Shaping a minibinder against a Pseudomonas uracil DNA glycosylase superfamily protein

A tryptophan, set in a loop just after a histidine and a pair of glycines, is the landmark of this site on a uracil DNA glycosylase superfamily protein from Pseudomonas. Facing it is a three-helix minibinder of 67 residues. Every structure and binding effect described here is a computed prediction, not a measurement.

Target sequence: MDKQGILAVAQNSLSELMSLPGGTLYSSYNTLRPGDVYFLGYNPGGEGPDGPTVADRLEALPSKTCNDFTDLEWTTAAGRSPLQLRVKWLLDSLGYRVEDVCSSNLIFAQSRDAKGVPEHYADVCWPVHEAILALVNPKLILCCGNSQVSSFGYLQRKFDGEIQYSPKGVALHGGWAIKAFRTELNGQPVLVVGFPHLSRYNPIGKPQIIEWIKQGGGKN

Starting binder: KKLTEKDYEQLYNMFKEMAEKAELMEEGKATKETKEEYEEVMDEFEAKILEVDDESLEKLWDMLDGV

The binder's first helix lies along the target's His173 to Trp176 loop and reaches Tyr165 and Pro167. The second runs from Tyr165 and Lys179 past Trp176 to Arg200, and the third meets His173, Trp176 and Arg200. All substitutions are in the binder, and each mutant is compared with the parent sequence, meaning the best design so far.

What happens to binding in the Glu26→Asn mutant? It is predicted to go up. Both residues, in the first helix, rest against the target's Pro167, but glutamate hydrogen-bonds to the backbone of Lys168 and asparagine to that of Ser166. The shorter, neutral amide may suit this stretch of backbone better. Asn26 joins the parent sequence.

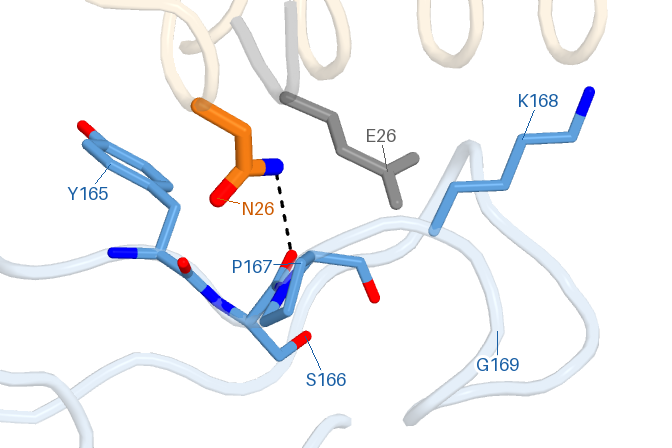
Glu26→Asn beside the target's Ser166, Pro167 and Lys168, with the old side chain gray, the new one orange and target residues blue. These views use one predicted model apiece and draw its polar contacts as dashes; the text counts only contacts that most of the models share.

Is Met18→Phe a gain, a loss or neutral for binding? It is a large predicted loss. Either side chain lies against the target's Gly175 and Trp176, but in the mutant the second helix loses some packing on Ser147 and Gln148. A rigid ring may fit less easily than flexible methionine and displace its neighbors. Met18 stays.

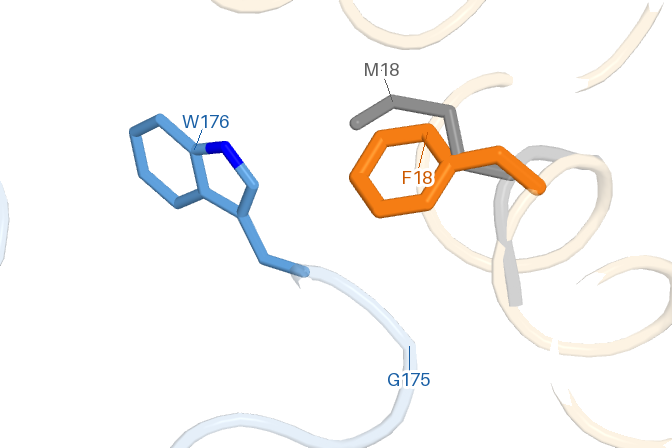
Met18→Phe with the target's Gly175 and Trp176.

Does the binder attach better after Leu50→Glu? No, it is expected to attach about as before. Leucine, at the end of the second helix, leans on the target's Arg200, while glutamate hardly reaches it. An opposite charge nearby does not guarantee a salt bridge, and the leucine contact seems to matter little. The parent sequence is unchanged.

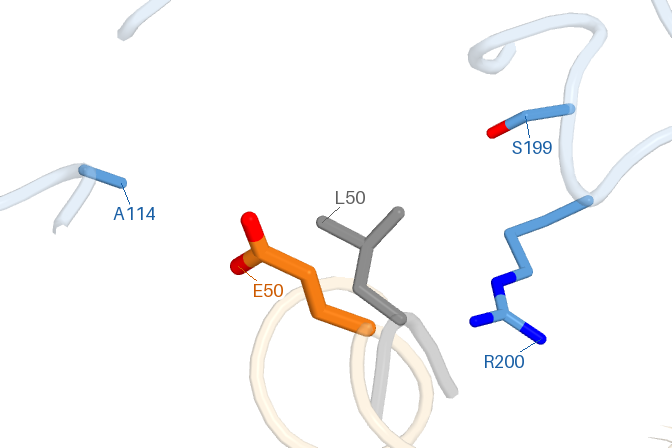
Leu50→Glu near the target's Ser199 and Arg200.

Does Met42→Phe make the binder less sticky? No, it is modelled as about equally sticky. In the middle of the second helix, the ring keeps methionine's contacts with the target's Ser147 and Trp176 and adds Asn146 and Lys179. Meanwhile the binder's Leu57 and Trp61 let go of Arg200, which may cancel any benefit. Met42 is retained.

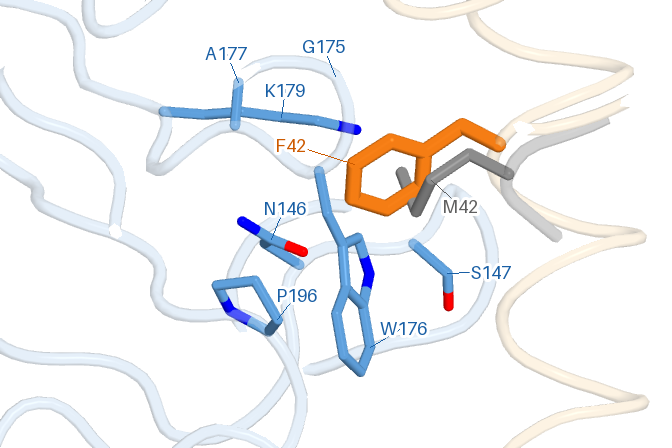
Met42→Phe among the target's Asn146, Ser147, Trp176 and Lys179.

Is Glu39→Phe bad news for binding? Yes, predicted binding suffers greatly. This second-helix glutamate hydrogen-bonds to the target's Tyr165 and forms a salt bridge with Lys179. Phenylalanine can do neither, a plausible cause, though the mutant's placement on the target is too uncertain to describe its contacts. The substitution is dropped.

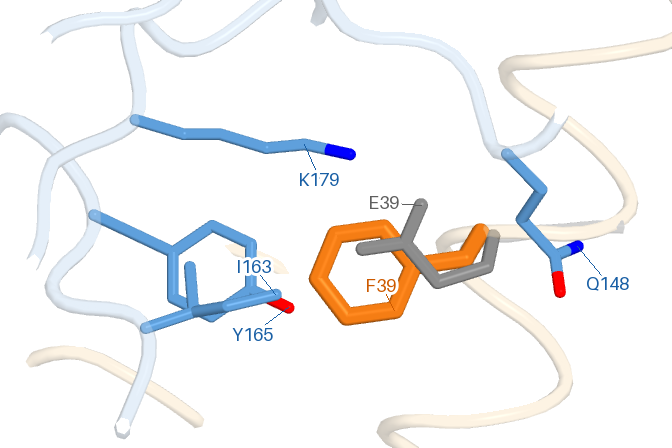
Glu39→Phe laid onto the parent's pose, near the target's Tyr165 and Lys179.

Is Phe15→Met enhancing, neutral or detrimental to affinity? It is computed to be enhancing. Phenylalanine in the first helix covers the target's His173, Gly175 and Trp176. Methionine keeps the latter two, and its backbone hydrogen-bonds to that of Gly175. The binder's Leu64 and Asp65 now reach His173, although Met18 loses its packing on the loop. A slimmer side chain may let the loop settle more comfortably. Met15 is carried forward.

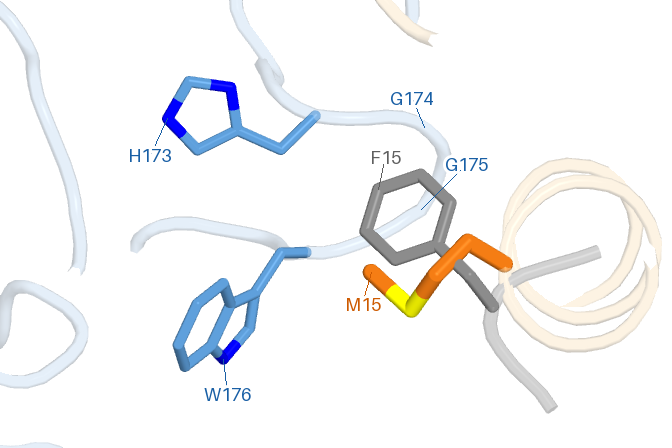
Phe15→Met against the target's loop from His173 to Trp176.

What happens to binding with Tyr38→Trp? It is predicted to fall sharply. This second-helix tyrosine packs against the target's Tyr165 and hydrogen-bonds to the backbone at Gly175 and Ala177. Tryptophan keeps the Gly175 bond but trades the rest for packing on Ala177 and Lys179. The binder's Glu39 and Asp43 also lose hydrogen bonds to Tyr165 and Gln148. The larger ring, with no hydroxyl, probably disturbs a close polar fit. Tyr38 stays.

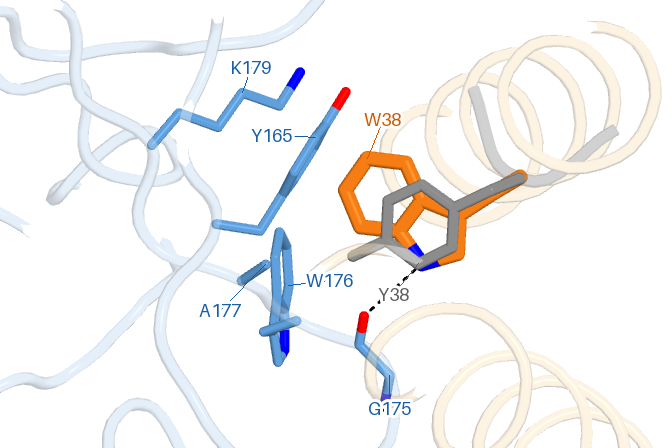
Tyr38→Trp with the target's Tyr165, Gly175, Ala177 and Lys179.

Do Ala19→Gly and Glu39→Arg together give a gain, a loss or neither? They give a predicted loss. Position 19, in the first helix, only grazes the target's glycines before and after. Arginine gives up Tyr165 and Lys179 and hydrogen-bonds to Gln148, while the binder's Tyr38 loses its bonds to the target backbone. A positive charge near Lys179 may be unwelcome, and glycine may weaken the helix, but their effects cannot be separated. Neither is kept.

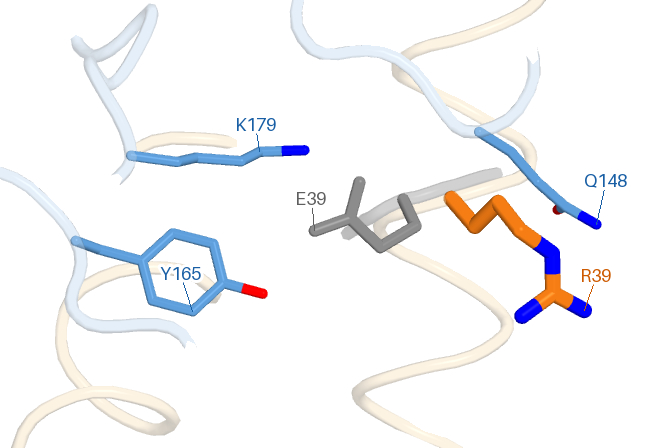
Glu39→Arg near the target's Gln148, Tyr165 and Lys179.

Does the binder attach better after Ala22→Leu and Ile49→Val? Yes, it is expected to attach better. Alanine in the first helix scarcely meets the target's Gly175, whereas leucine reaches Tyr165 and Ala177. In the second helix, valine keeps isoleucine's backbone hydrogen bond to Arg200 but loses its packing there and on Trp176. Leucine filling a gap is an appealing explanation, though neither substitution is tested alone. Both enter the parent sequence.

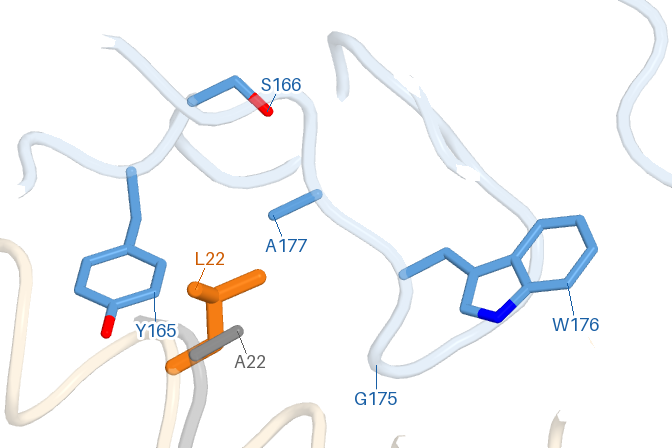
Ala22→Leu with the target's Tyr165, Gly175 and Ala177.

Do Ala19→Val, Met25→Ile and Glu39→Asp make the binder less sticky? No, it is modelled as stickier. Valine still touches the target's Gly174, and isoleucine, further along the first helix, still touches Tyr165. Aspartate no longer packs on Gln148 but preserves the hydrogen bond to Tyr165 and the salt bridge with Lys179. The binder's Met18 returns to Gly175 and Trp176, while Met15 loses its backbone bond. The contacts single out no cause, and all three are carried forward.

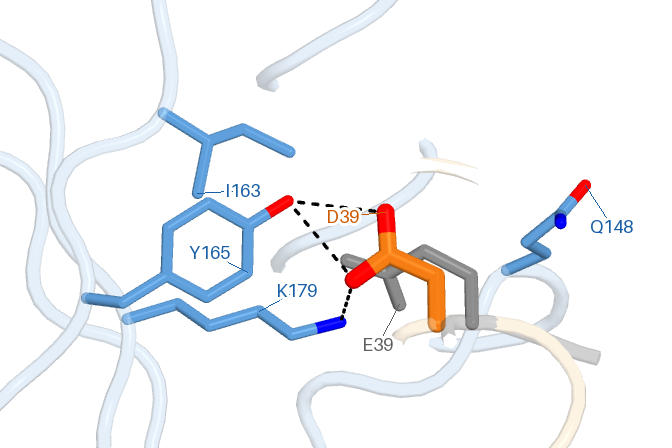
Glu39→Asp with the target's Gln148, Tyr165 and Lys179.

Are Leu22→Thr and Asp39→Trp bad news for binding? Yes, predicted binding suffers. Threonine holds on to the target's Tyr165 but loses Gly175 and Ala177. Tryptophan spreads over Ser147, Gln148, Ile163 and Lys179, at the cost of aspartate's hydrogen bond and salt bridge. Either change could be responsible, and the broad new packing does not rescue the pair. Both are discarded.

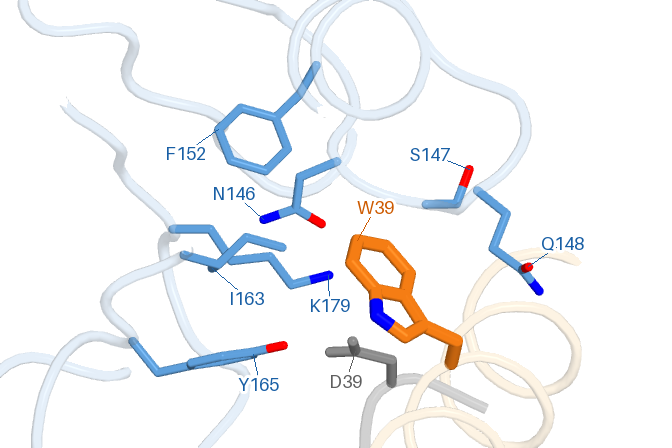
Asp39→Trp among the target's Ser147, Gln148, Ile163, Tyr165 and Lys179.

Is Glu23→Asp enhancing, neutral or detrimental? Its computed effect on affinity is neutral. Glutamate in the first helix forms a salt bridge with the target's Lys168, which the shorter aspartate only brushes. The bridge may be worth little, or a new hydrogen bond from the binder's Asp65 to His173 may offset it. Glu23 remains.

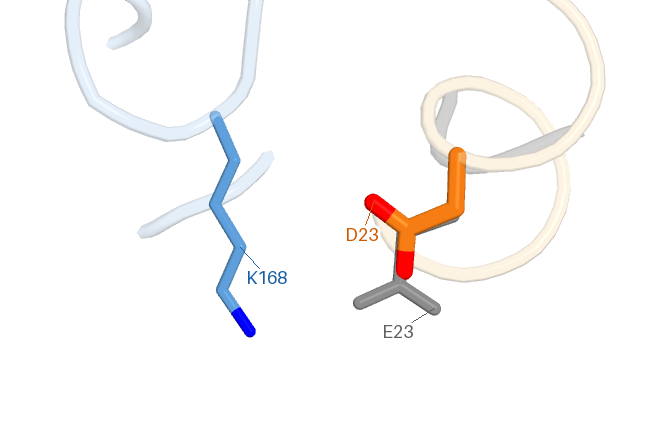
Glu23→Asp beside the target's Lys168.

What happens to binding with Asp39→Ser? It is predicted to stay about level. Serine loses the target's Tyr165 and replaces the salt bridge to Lys179 with a hydrogen bond, while the binder's Asp54 gains a bridge to Arg200. Negative charge at position 39 therefore seems dispensable when a small polar group can still engage the lysine. The parent sequence keeps Asp39.

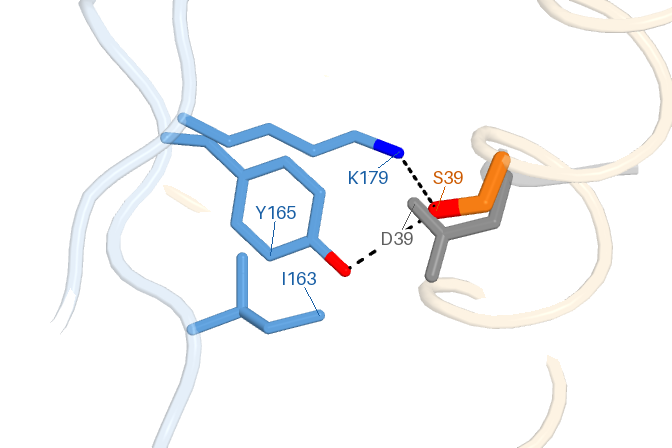
Asp39→Ser with the target's Tyr165 and Lys179.

Is Leu50→Val a gain, a loss or neutral? It is neutral for predicted binding. In the current parent sequence, leucine packs on the target's His197 and its backbone hydrogen-bonds to Arg200. Valine keeps only the backbone bond, and the binder's Asp54 again pairs with Arg200. As with glutamate earlier, the side chain here appears to count for little. Leu50 stays.

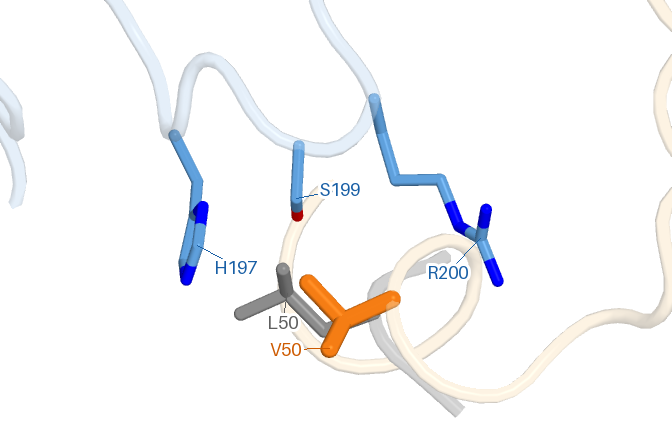
Leu50→Val near the target's His197 and Arg200.

Does the binder attach better after Met15→Ser and Asp39→Leu? No, it is expected to attach far less well. Serine exchanges methionine's packing on the target's His173 and Gly175 for contact with Gly174, including a hydrogen bond to its backbone. Leucine touches Tyr165 but makes no polar link to it or to Lys179. Reduced cover of the loop and lost polar pairing may both contribute. Neither substitution is kept.

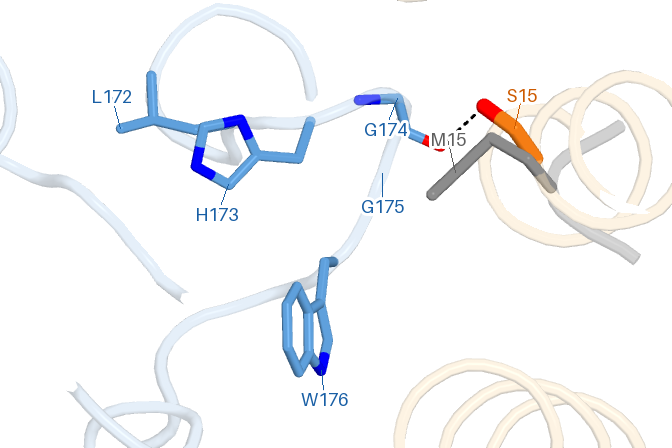
Met15→Ser against the target's His173, Gly174 and Gly175.

Do Asp39→Phe and Trp61→Leu make the binder less sticky? Yes, it is modelled as much less sticky. Phenylalanine leaves the target's Tyr165 and Lys179 for Gln148. In the third helix, leucine keeps tryptophan's contact with His173 but not with Trp176. Phenylalanine at 39 already fares badly alone in an earlier parent, so the cost of Leu61 is uncertain. The pair is set aside.

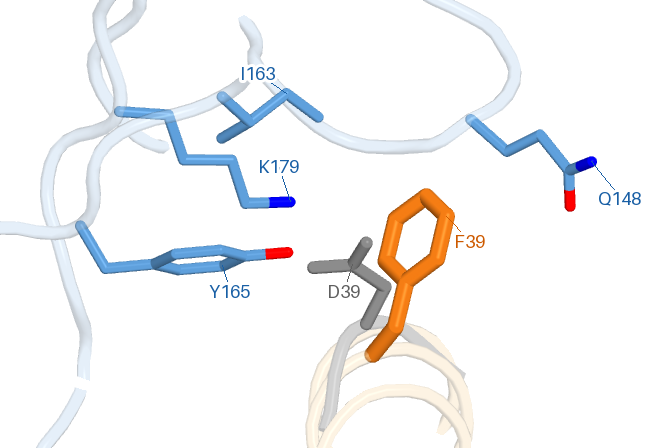
Asp39→Phe near the target's Gln148, Tyr165 and Lys179.

The best design overall carries Phe15→Met, Ala19→Val, Ala22→Leu, Met25→Ile, Glu26→Asn, Glu39→Asp and Ile49→Val. It is predicted to bind far better than the starting binder, with a confidently modelled interface.

Final binder: KKLTEKDYEQLYNMMKEMVEKLELINEGKATKETKEEYDEVMDEFEAKVLEVDDESLEKLWDMLDGV

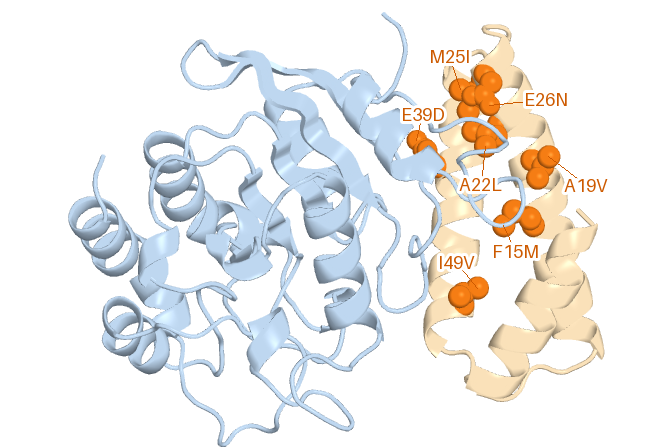
The final complex, with the target pale blue, the binder pale orange and side chains that differ from the start as orange spheres.

The predictions favor a close, nonpolar fit around the target's His173 to Trp176 loop. Flexible methionine is preferred to phenylalanine at binder positions 15 and 18, while Met42, Phe45 and Trp61 help cover Trp176. Around the target's Tyr165, they favor Tyr38 with its hydrogen bonds to the loop backbone, and Asn26 beside Pro167. Leu22 and Ile25 also pack on Tyr165, though their support comes only from combined substitutions.

Facing the target's Lys179, the predictions favor an acidic or small polar residue at binder position 39. Every mutant with a large nonpolar or positive side chain there fares worse, although only phenylalanine is tested alone. Those side chains are best avoided, as are phenylalanine at 18 and tryptophan at 38. Positions 23, 42 and 50 tolerate the alternatives tried, with no predicted gain.